Q: A tyrosine on one of the target's helices sits where the binder's CDR2 and CDR3 loops meet. The target is phosphoribosyl-ATP pyrophosphatase from Methyloceanibacter, and the binder is a nanobody.

Target sequence: MSKNALDRLAATIRERRTEAADKSYTRQLLDDPIKSAKKVGEEGVEVAIAATAQDRNALLQESADLLYHFLVLLESRNIALDEVCEVLEQRMGTSGLARDKGPAG

Starting nanobody: EVQLVESGGGLVQAGGSLRLSCAASAFSVSRHNMGWYRQAPGKQRVVVASITDDDITKYPDSVKGRFTISRDNAKNTVYLQMNSLKPEDTAVYYCAKLEPYMFNVVFWGQGTQVTVSS

The two are predicted to dock like this:
């Protein structure tokens, strides 16, 4: 059974809440939700730049940075990744698009 | 493409000073964690300074108080000021872009030689 990298990363970020602030960049971000939110926006821009003007490796690196900062932001607001995933699951089980009805419809 | 180009290395007498520069392209040094590393002959590459996007700096004990990392966001450049240089500081010095999770290096510069003569 593999756990995906996002679940493992989220767990590690949560563990870092108890690290000394002067020794942990993640802890410093967790203590500063405005900074954490700004980093998510900044990394989004870096991903867009990488996708349009840089190579595949740059896009992979900036995408990993965005996901890291996104998970830190969620943890700083006491939101588990599973809660976001549940929203996505509900969306995937529901369609707002009209469908063709079969003979009964 | 990401590029890091170091300059400012050279030969200096023990007790002297040098300032290394690292010009970055294709990303902003102001929004990333950066570091300086060195590799002495026959040794592994080791960190000598790091700086976060919030300007929090860290140094190993071997250089603390002598080396200072800084950046100039307008020039997109990171610096390493090295004072009170010792022969054991002789190494190739590398600029590095660091990822935020473990501060591992994701891009290396080409390196610049620093030689401290006694």
């Amino acid at each position: 059974m593999s756990k995906n990298a996002l679940d493992r990363l989220a767990a590690t970020i949560r563990e870092r809440r108890t690290e000394a602030a002067d020794k942990s960049y993640t802890r410093q971000l967790l203590d500063d939700p405005i900074k954490s939110a700004k980093k998510v926006g900044e990394e989004g821009v870096e991903v867009a730049i990488a996708a349009t003007a840089q190579d595949r490796n740059a896009l992979l690196q900036e995408s990993a940075d965005l996901l890291y900062h996104f998970l830190v932001l969620l943890e700083s607001r006491n939101i588990a990744l599973d809660e976001v995933c549940e929203v996505l699951e509900q969306r995937m089980g529901t369609s707002g698009l009209a469908r063709d009805k079969g003979p009964a419809g | 493409e990401v590029q890091l180009v170091e300059s400012g290395g050279g030969l200096v007498q023990a007790g002297g000073s040098l300032r290394l520069s690292c010009a970055a392209s294709a990303f902003s040094v102001s929004r990333h964690n950066m570091g300086w590393y060195r590799q002495a002959p026959g040794k592994q590459r080791v960190v000598v300074a790091s700086i976060t996007d919030d300007d929090i700096t860290k140094y190993p004990d071997s250089v603390k108080g002598r080396f200072t990392i800084s950046r100039d966001n307008a020039k997109n450049t990171v610096y390493l000021q090295m004072n009170s240089l010792k022969p054991e500081d002789t190494a190739v010095y590398y600029c590095a872009k660091l990822e935020p999770y473990m501060f591992n290096v994701v891009f290396w510069g080409q390196g610049t030689q620093v030689t401290v003569s006694s």

How should I read the comparisons?

A: Structures and binding effects alike are computed, not measured, and may be mistaken. Each round edits the parent sequence, meaning the best nanobody so far. Numbering runs sequentially along each chain, with no antibody scheme, making that target tyrosine Tyr25.

Q: What is the effect of p.His32Tyr + p.Tyr101Phe? In CDR1, His32 touches target Glu46 and hydrogen-bonds to Glu62. In CDR3, Tyr101 lies against target Leu9, Thr12, Arg16 and Tyr68.

A: Very unfavourable: predicted binding suffers badly. No reliable pose emerges, and either edit could be responsible.

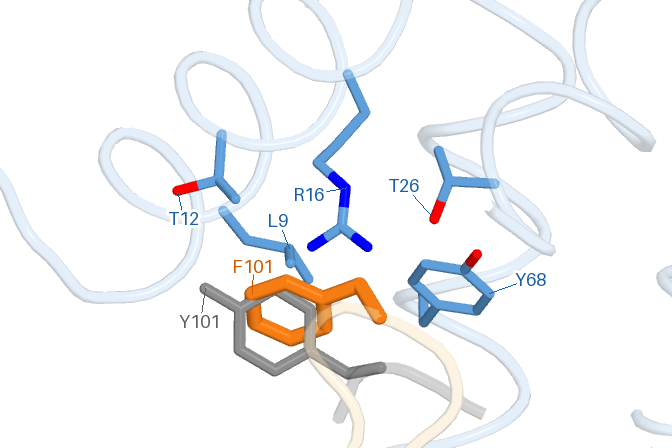
The p.Tyr101Phe edit, old side chain gray and new orange, with target Leu9, Thr12, Arg16 and Tyr68 in blue. Throughout, dashed lines are the polar contacts of just the one model drawn; a bond that most other predictions lack is treated as absent in the text.

Q: Does p.Pro100Tyr + p.Met102Trp improve or worsen binding? In CDR3, Pro100 nestles among target Tyr25, Asp65, Tyr68 and His69, while Met102 grazes Arg16.

A: It greatly worsens predicted binding, and the nanobody's placement becomes uncertain. Two added aromatics may crowd the loop.

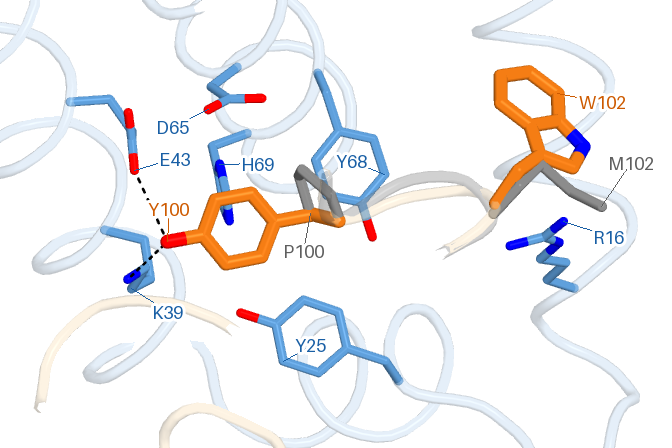
The p.Pro100Tyr + p.Met102Trp edits, with target Arg16, Tyr25, Asp65 and Tyr68.

Q: What happens with p.Pro100Leu alone, among those same neighbours?

A: Predicted binding drops sharply, with no dependable pose. Leucine is hydrophobic too, so proline's compact ring and backbone constraint probably matter.

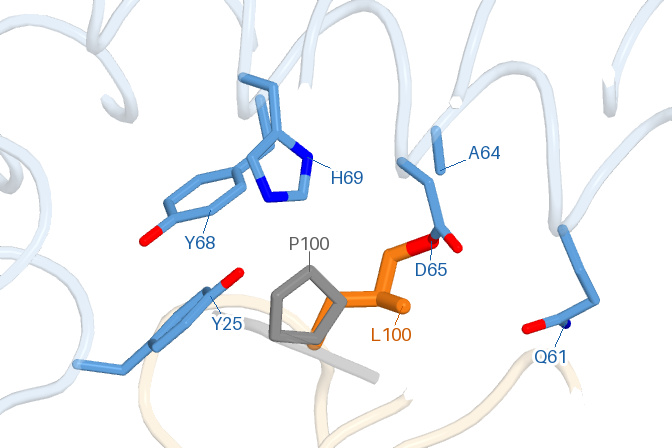
The p.Pro100Leu edit, with target Tyr25, Asp65, Tyr68 and His69.

Q: Does p.Asp53Leu + p.Tyr101Asn impair binding? Asp53, in CDR2, hydrogen-bonds to target Tyr25 and forms salt bridges with Lys35 and Lys39, though near the like-charged Glu42. Tyr101 covers the target's Leu9 patch.

A: Yes, severely, in the prediction. The complex is unresolved, but removing a charge beside lysines and putting an amide on a hydrophobic patch could each be costly.

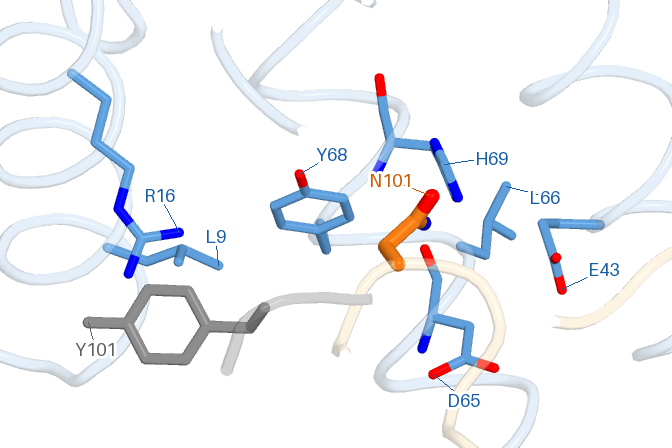
The p.Tyr101Asn edit overlaid on the earlier pose, with target Leu9, Arg16 and Tyr68.

Q: How would you characterise p.Asp54Glu? In CDR2, Asp54 rests against target Lys35 in a salt bridge.

A: Strongly unfavourable for modelled binding, with no trustworthy pose. The charge is unchanged, so aspartate's shorter reach or its influence on loop shape may count.

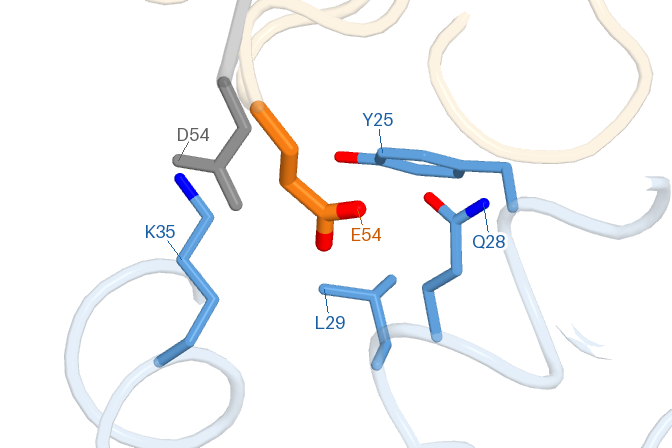
The p.Asp54Glu edit overlaid on the earlier pose, with target Gln28 and Lys35.

Q: Does p.Tyr101Leu help or hurt? Besides its ring contacts, Tyr101 makes a backbone hydrogen bond to target Arg16.

A: It helps predicted binding, and this variant becomes the parent sequence. Leu101 keeps that bond and the packing with target Leu9 and Tyr68, but no longer presses on Thr12 or Arg16. Elsewhere, binder Ala26 settles against target Gln54, and binder Lys58 loses its bond to target Lys23. The contacts offer no clear explanation, though a smaller aliphatic group may fit more comfortably.

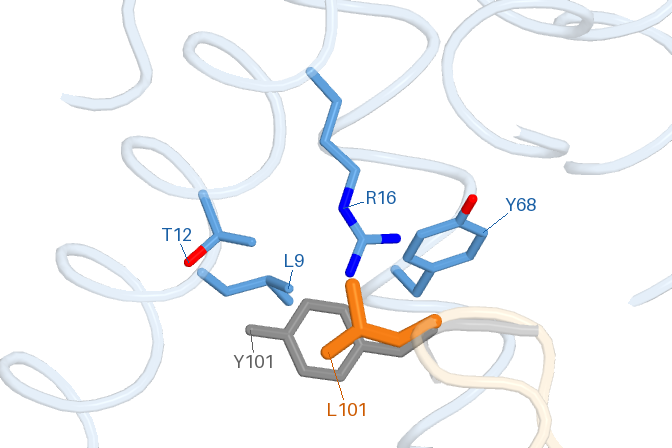
The p.Tyr101Leu edit, with target Leu9, Thr12, Arg16 and Tyr68.

Q: What follows from p.Asp53Asn + p.Leu101Tyr? Asp53 pairs with the target's lysines, and Leu101 touches its Leu9 and Tyr68.

A: Expected binding falls steeply, leaving no credible pose. Asparagine cannot form salt bridges, but the return to tyrosine may share the blame.

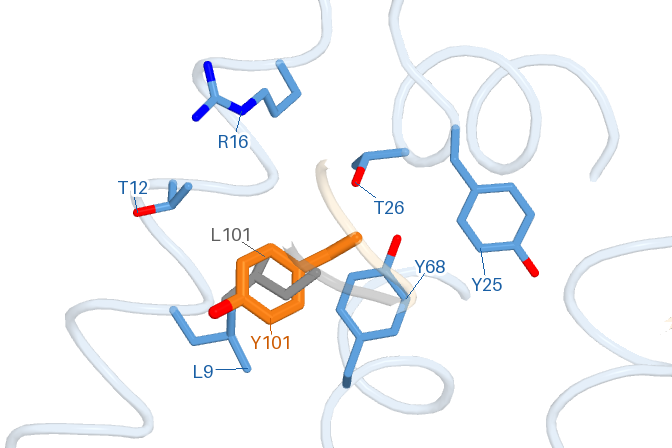
The p.Leu101Tyr edit, with target Leu9, Arg16 and Tyr68.

Q: Is p.Asp54Glu + p.Lys97Asn harmful? Asp54 pairs with target Lys35, and CDR3's Lys97 with target Glu62.

A: Yes, predicted binding is badly impaired and the pose uncertain. The glutamate was already damaging alone, so this says little about Lys97.

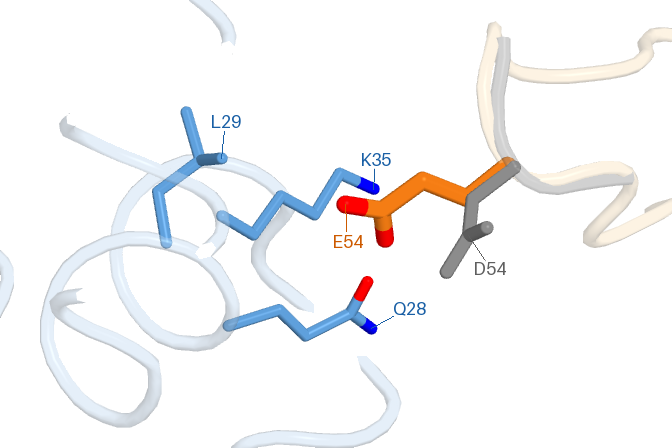
The p.Asp54Glu edit overlaid on the earlier pose, with target Gln28, Leu29 and Lys35.

Q: What is the effect of p.Ala26Gly + p.Ser28Thr, in CDR1? Ala26 meets target Gln54 through packing and a backbone hydrogen bond, while Ser28 only brushes target Glu46.

A: Very favourable: predicted binding improves greatly, and both edits join the parent sequence. Thr28 hydrogen-bonds to target Glu46 through both side chain and backbone. Gly26 largely releases target Gln54, which bonds instead to the backbone of binder Glu1 and Val2, and binder Phe107 reaches target Ala58. Glycine's flexibility may help threonine face the carboxylate, but their contributions are not separated.

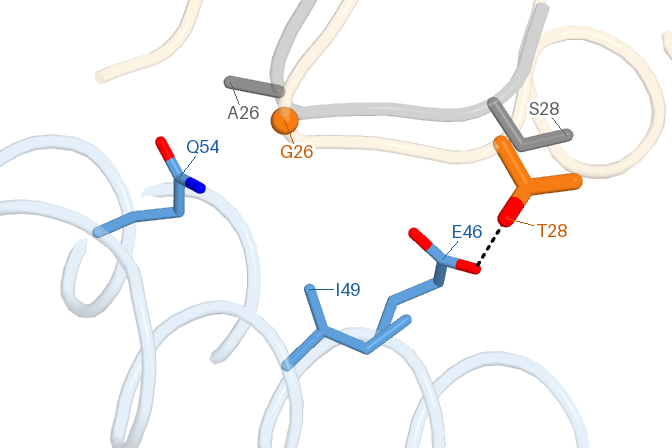
The p.Ala26Gly + p.Ser28Thr edits, with target Glu46, Ile49 and Gln54.

Q: Is binding better or worse with p.Lys58Trp + p.Phe103Leu? CDR2's Lys58 now skims target Asp22 and Lys23, and CDR3's Phe103 leans on target Tyr25.

A: Much worse, as modelled, with no settled pose. Either lost aromatic packing or tryptophan's bulk could explain it.

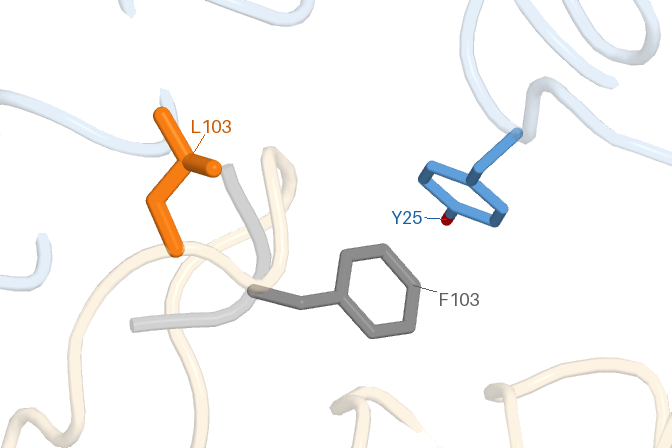
The p.Phe103Leu edit overlaid on the earlier pose, with target Tyr25.

Q: What happens with p.Asp53Tyr + p.Phe107Tyr? Asp53 bonds to target Tyr25, Lys35 and Lys39, while CDR3's Phe107 rests on target Ala58 and Gln61.

A: Predicted binding decreases. Tyr53 touches the same three partners without the hydrogen bond or salt bridges. That loss probably outweighs Tyr107's new hydrogen bonds to target Asn57 and the Ala58 backbone.

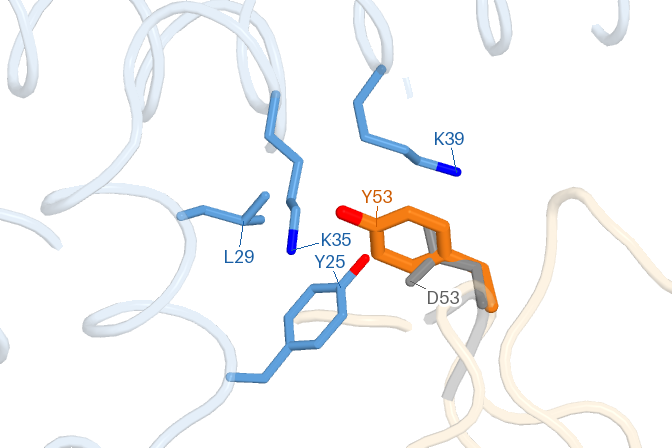
The p.Asp53Tyr edit, with target Tyr25, Lys35 and Lys39.

Q: Does p.Asp53Tyr by itself, beside those lysines, weaken binding?

A: Yes, and the predicted loss is large. Tyr53 again offers only packing, suggesting this spot wants a carboxylate. The milder loss in the previous round implies that Tyr107 helps, at least alongside Tyr53.

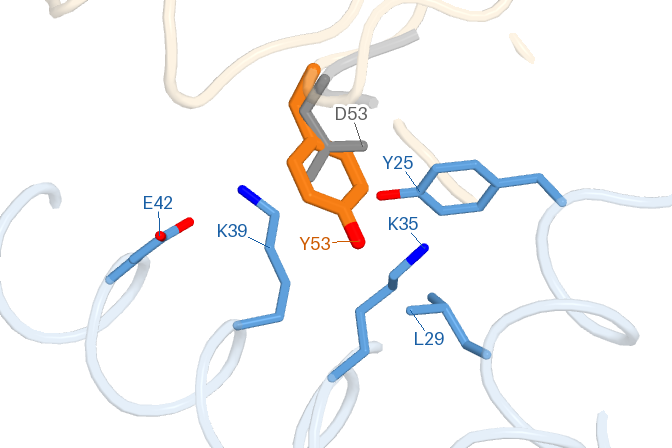
The p.Asp53Tyr edit, with target Tyr25, Lys35, Lys39 and Glu42.

Q: How would you describe p.Thr28Asn + p.Leu101Tyr? Thr28 bonds to target Glu46, and Leu101 sits against target Leu9 and Tyr68.

A: Highly unfavourable for computed binding. Asn28 scarcely contacts Glu46, while Tyr101 regains packing with target Thr12 and Arg16. The lost hydrogen bonds plausibly add to the cost of tyrosine, whose broader contact did not beat leucine earlier.

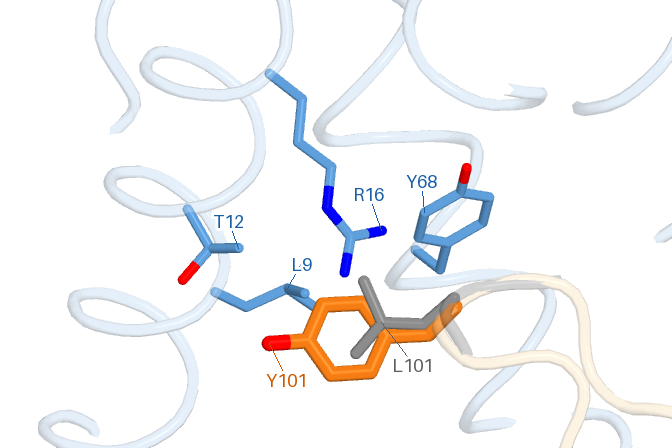
The p.Leu101Tyr edit, with target Leu9, Thr12, Arg16 and Tyr68.

Q: Does p.Thr28Arg + p.Pro100His improve or worsen things? Thr28 holds target Glu46, and Pro100 touches target Tyr25, Asp65 and Tyr68.

A: It worsens predicted binding drastically, and no convincing pose appears. Arginine could in principle pair with glutamate, but losing the proline may mask any benefit.

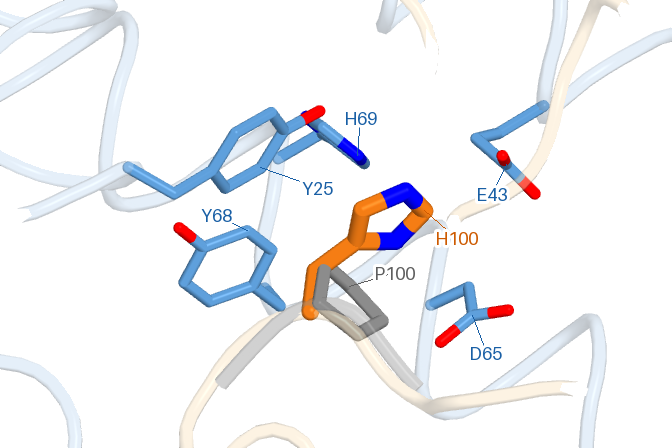
The p.Pro100His edit, with target Tyr25, Asp65, Tyr68 and His69.

Q: What does p.Phe27Leu + p.Phe107Leu do? CDR1's Phe27 makes only glancing contact with target Glu46 and Glu62, whereas Phe107 covers target Ala58 and Gln61.

A: Modelled binding declines. Neither leucine keeps a consistent contact, and binder Thr28 loses its backbone bond to target Glu46. The rings may support CDR1's shape at position 27 and supply reach at 107.

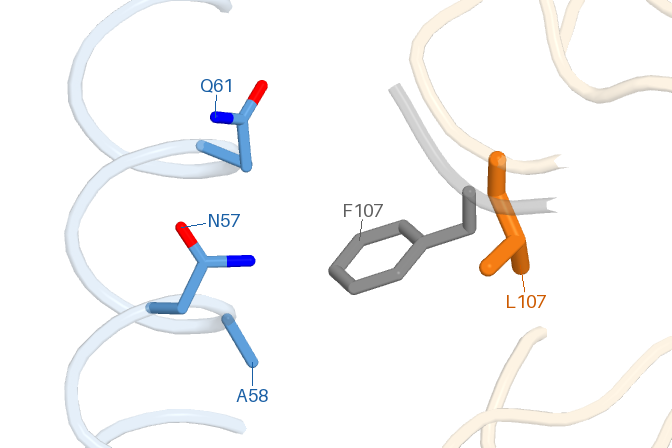
The p.Phe107Leu edit, with target Asn57, Ala58 and Gln61.

Q: Does p.Asn33Ile + p.Met102Asn impair binding? CDR1's Asn33 hardly meets target Tyr25, and Met102 grazes target Arg16.

A: No, it improves predicted binding, and both edits enter the parent sequence. Ile33 lies against Tyr25, and Asn102 hydrogen-bonds to Arg16. The binder's N-terminus also trades target Gln54 for Asp55. A hydrophobic group suits an aromatic ring and an amide oxygen suits arginine, so either edit could supply the gain.

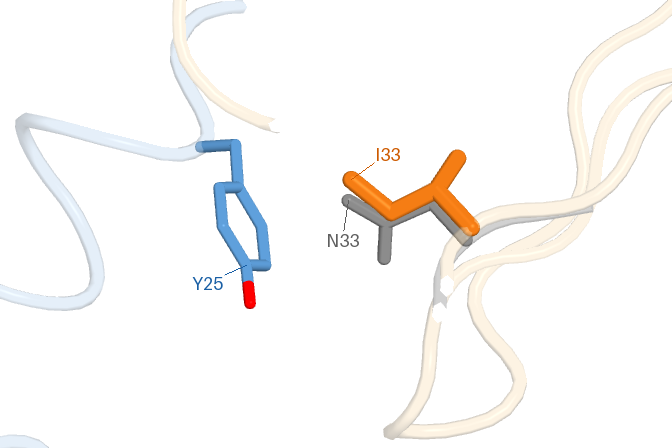
The p.Asn33Ile edit, with target Tyr25.

Q: What is the effect of p.Arg31Tyr + p.Pro100Leu? CDR1's Arg31 lies along target Glu42, Val45 and Glu46, forming a salt bridge with the last. Pro100 still meets target Tyr25, Asp65 and Tyr68.

A: Very unfavourable: expected binding suffers heavily. Tyr31 keeps a backbone bond to target Lys39 but loses the salt bridge and the Val45 contact. Leu100 retains proline's neighbours, so its cost may lie in loop shape. The two effects cannot be separated here.

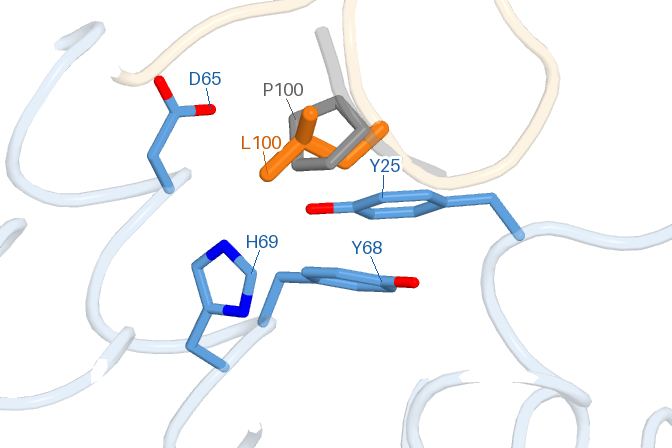
The p.Pro100Leu edit, with target Tyr25, Asp65, Tyr68 and His69.

Q: Does p.Asp53Trp + p.Asp54Tyr help or hurt? These aspartates now pair with target Lys39 and Lys35, respectively.

A: It hurts predicted binding greatly. Both rings pack broadly, with Trp53 hydrogen-bonding to target Tyr25 and Tyr54 to target Gln28. However, the salt bridges vanish, as do binder Thr28's bonds to target Glu46. Added surface apparently cannot replace them.

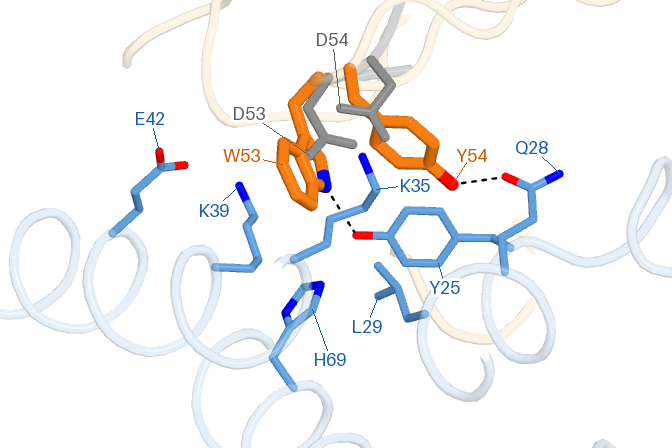
The p.Asp53Trp + p.Asp54Tyr edits, with target Tyr25, Gln28, Lys35 and Lys39.

Q: What happens with p.Thr52Val + p.Ile56Leu, in CDR2? Thr52 rests on target Tyr25, and Ile56 lightly touches target Gln28.

A: Predicted binding decreases. Both replacements keep those contacts, but binder Asp53 loses its hold on Tyr25. Threonine's hydroxyl may help organise the loop, although neither edit is isolated.

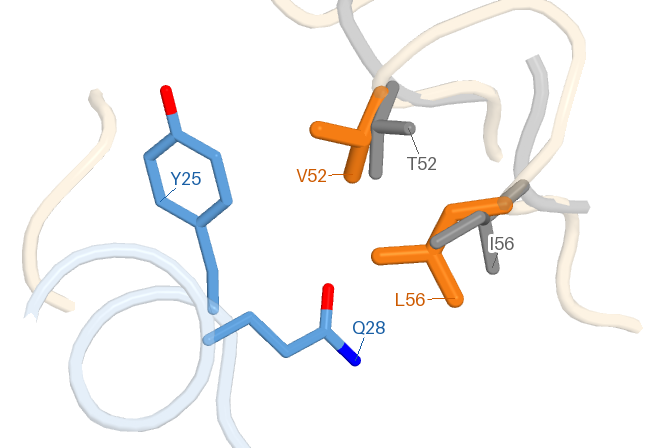
The p.Thr52Val + p.Ile56Leu edits, with target Tyr25 and Gln28.

Q: Which design ranks highest overall?

A: The one carrying p.Ala26Gly + p.Ser28Thr + p.Asn33Ile + p.Tyr101Leu + p.Met102Asn. It is predicted to bind far better than the start, with a confidently modelled interface.

Its sequence: EVQLVESGGGLVQAGGSLRLSCAASGFTVSRHIMGWYRQAPGKQRVVVASITDDDITKYPDSVKGRFTISRDNAKNTVYLQMNSLKPEDTAVYYCAKLEPLNFNVVFWGQGTQVTVSS

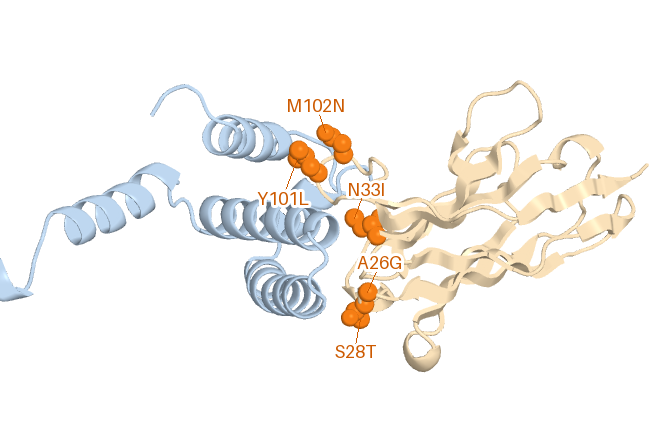
The whole final complex, target pale blue and binder pale orange, with side chains that differ from the start as orange spheres.

Q: What does this target want from a binder?

A: The predictions favour surrounding target Tyr25 with binder Ile33, Thr52, Asp53, Phe103 and a rigid Pro100. Nearby, they prefer leucine to tyrosine at binder position 101, against target Leu9 and Tyr68, with polar Asn102 facing target Arg16.

They also favour matched charges: short acidic Asp53 and Asp54 for target Lys39 and Lys35, and basic Arg31 and Lys97 for target Glu46 and Glu62. Binder Thr28 and His32 add hydrogen bonds to those glutamates, with a flexible Gly26 nearby, and an aromatic at 107 lies by target Asn57 and Ala58.

The evidence is clearest at binder positions 53, 54, 100 and 101, since the others change only in pairs. The predictions argue against replacing the proline, lengthening Asp54, or trading salt bridges for bulky rings, even when those rings touch more of the target.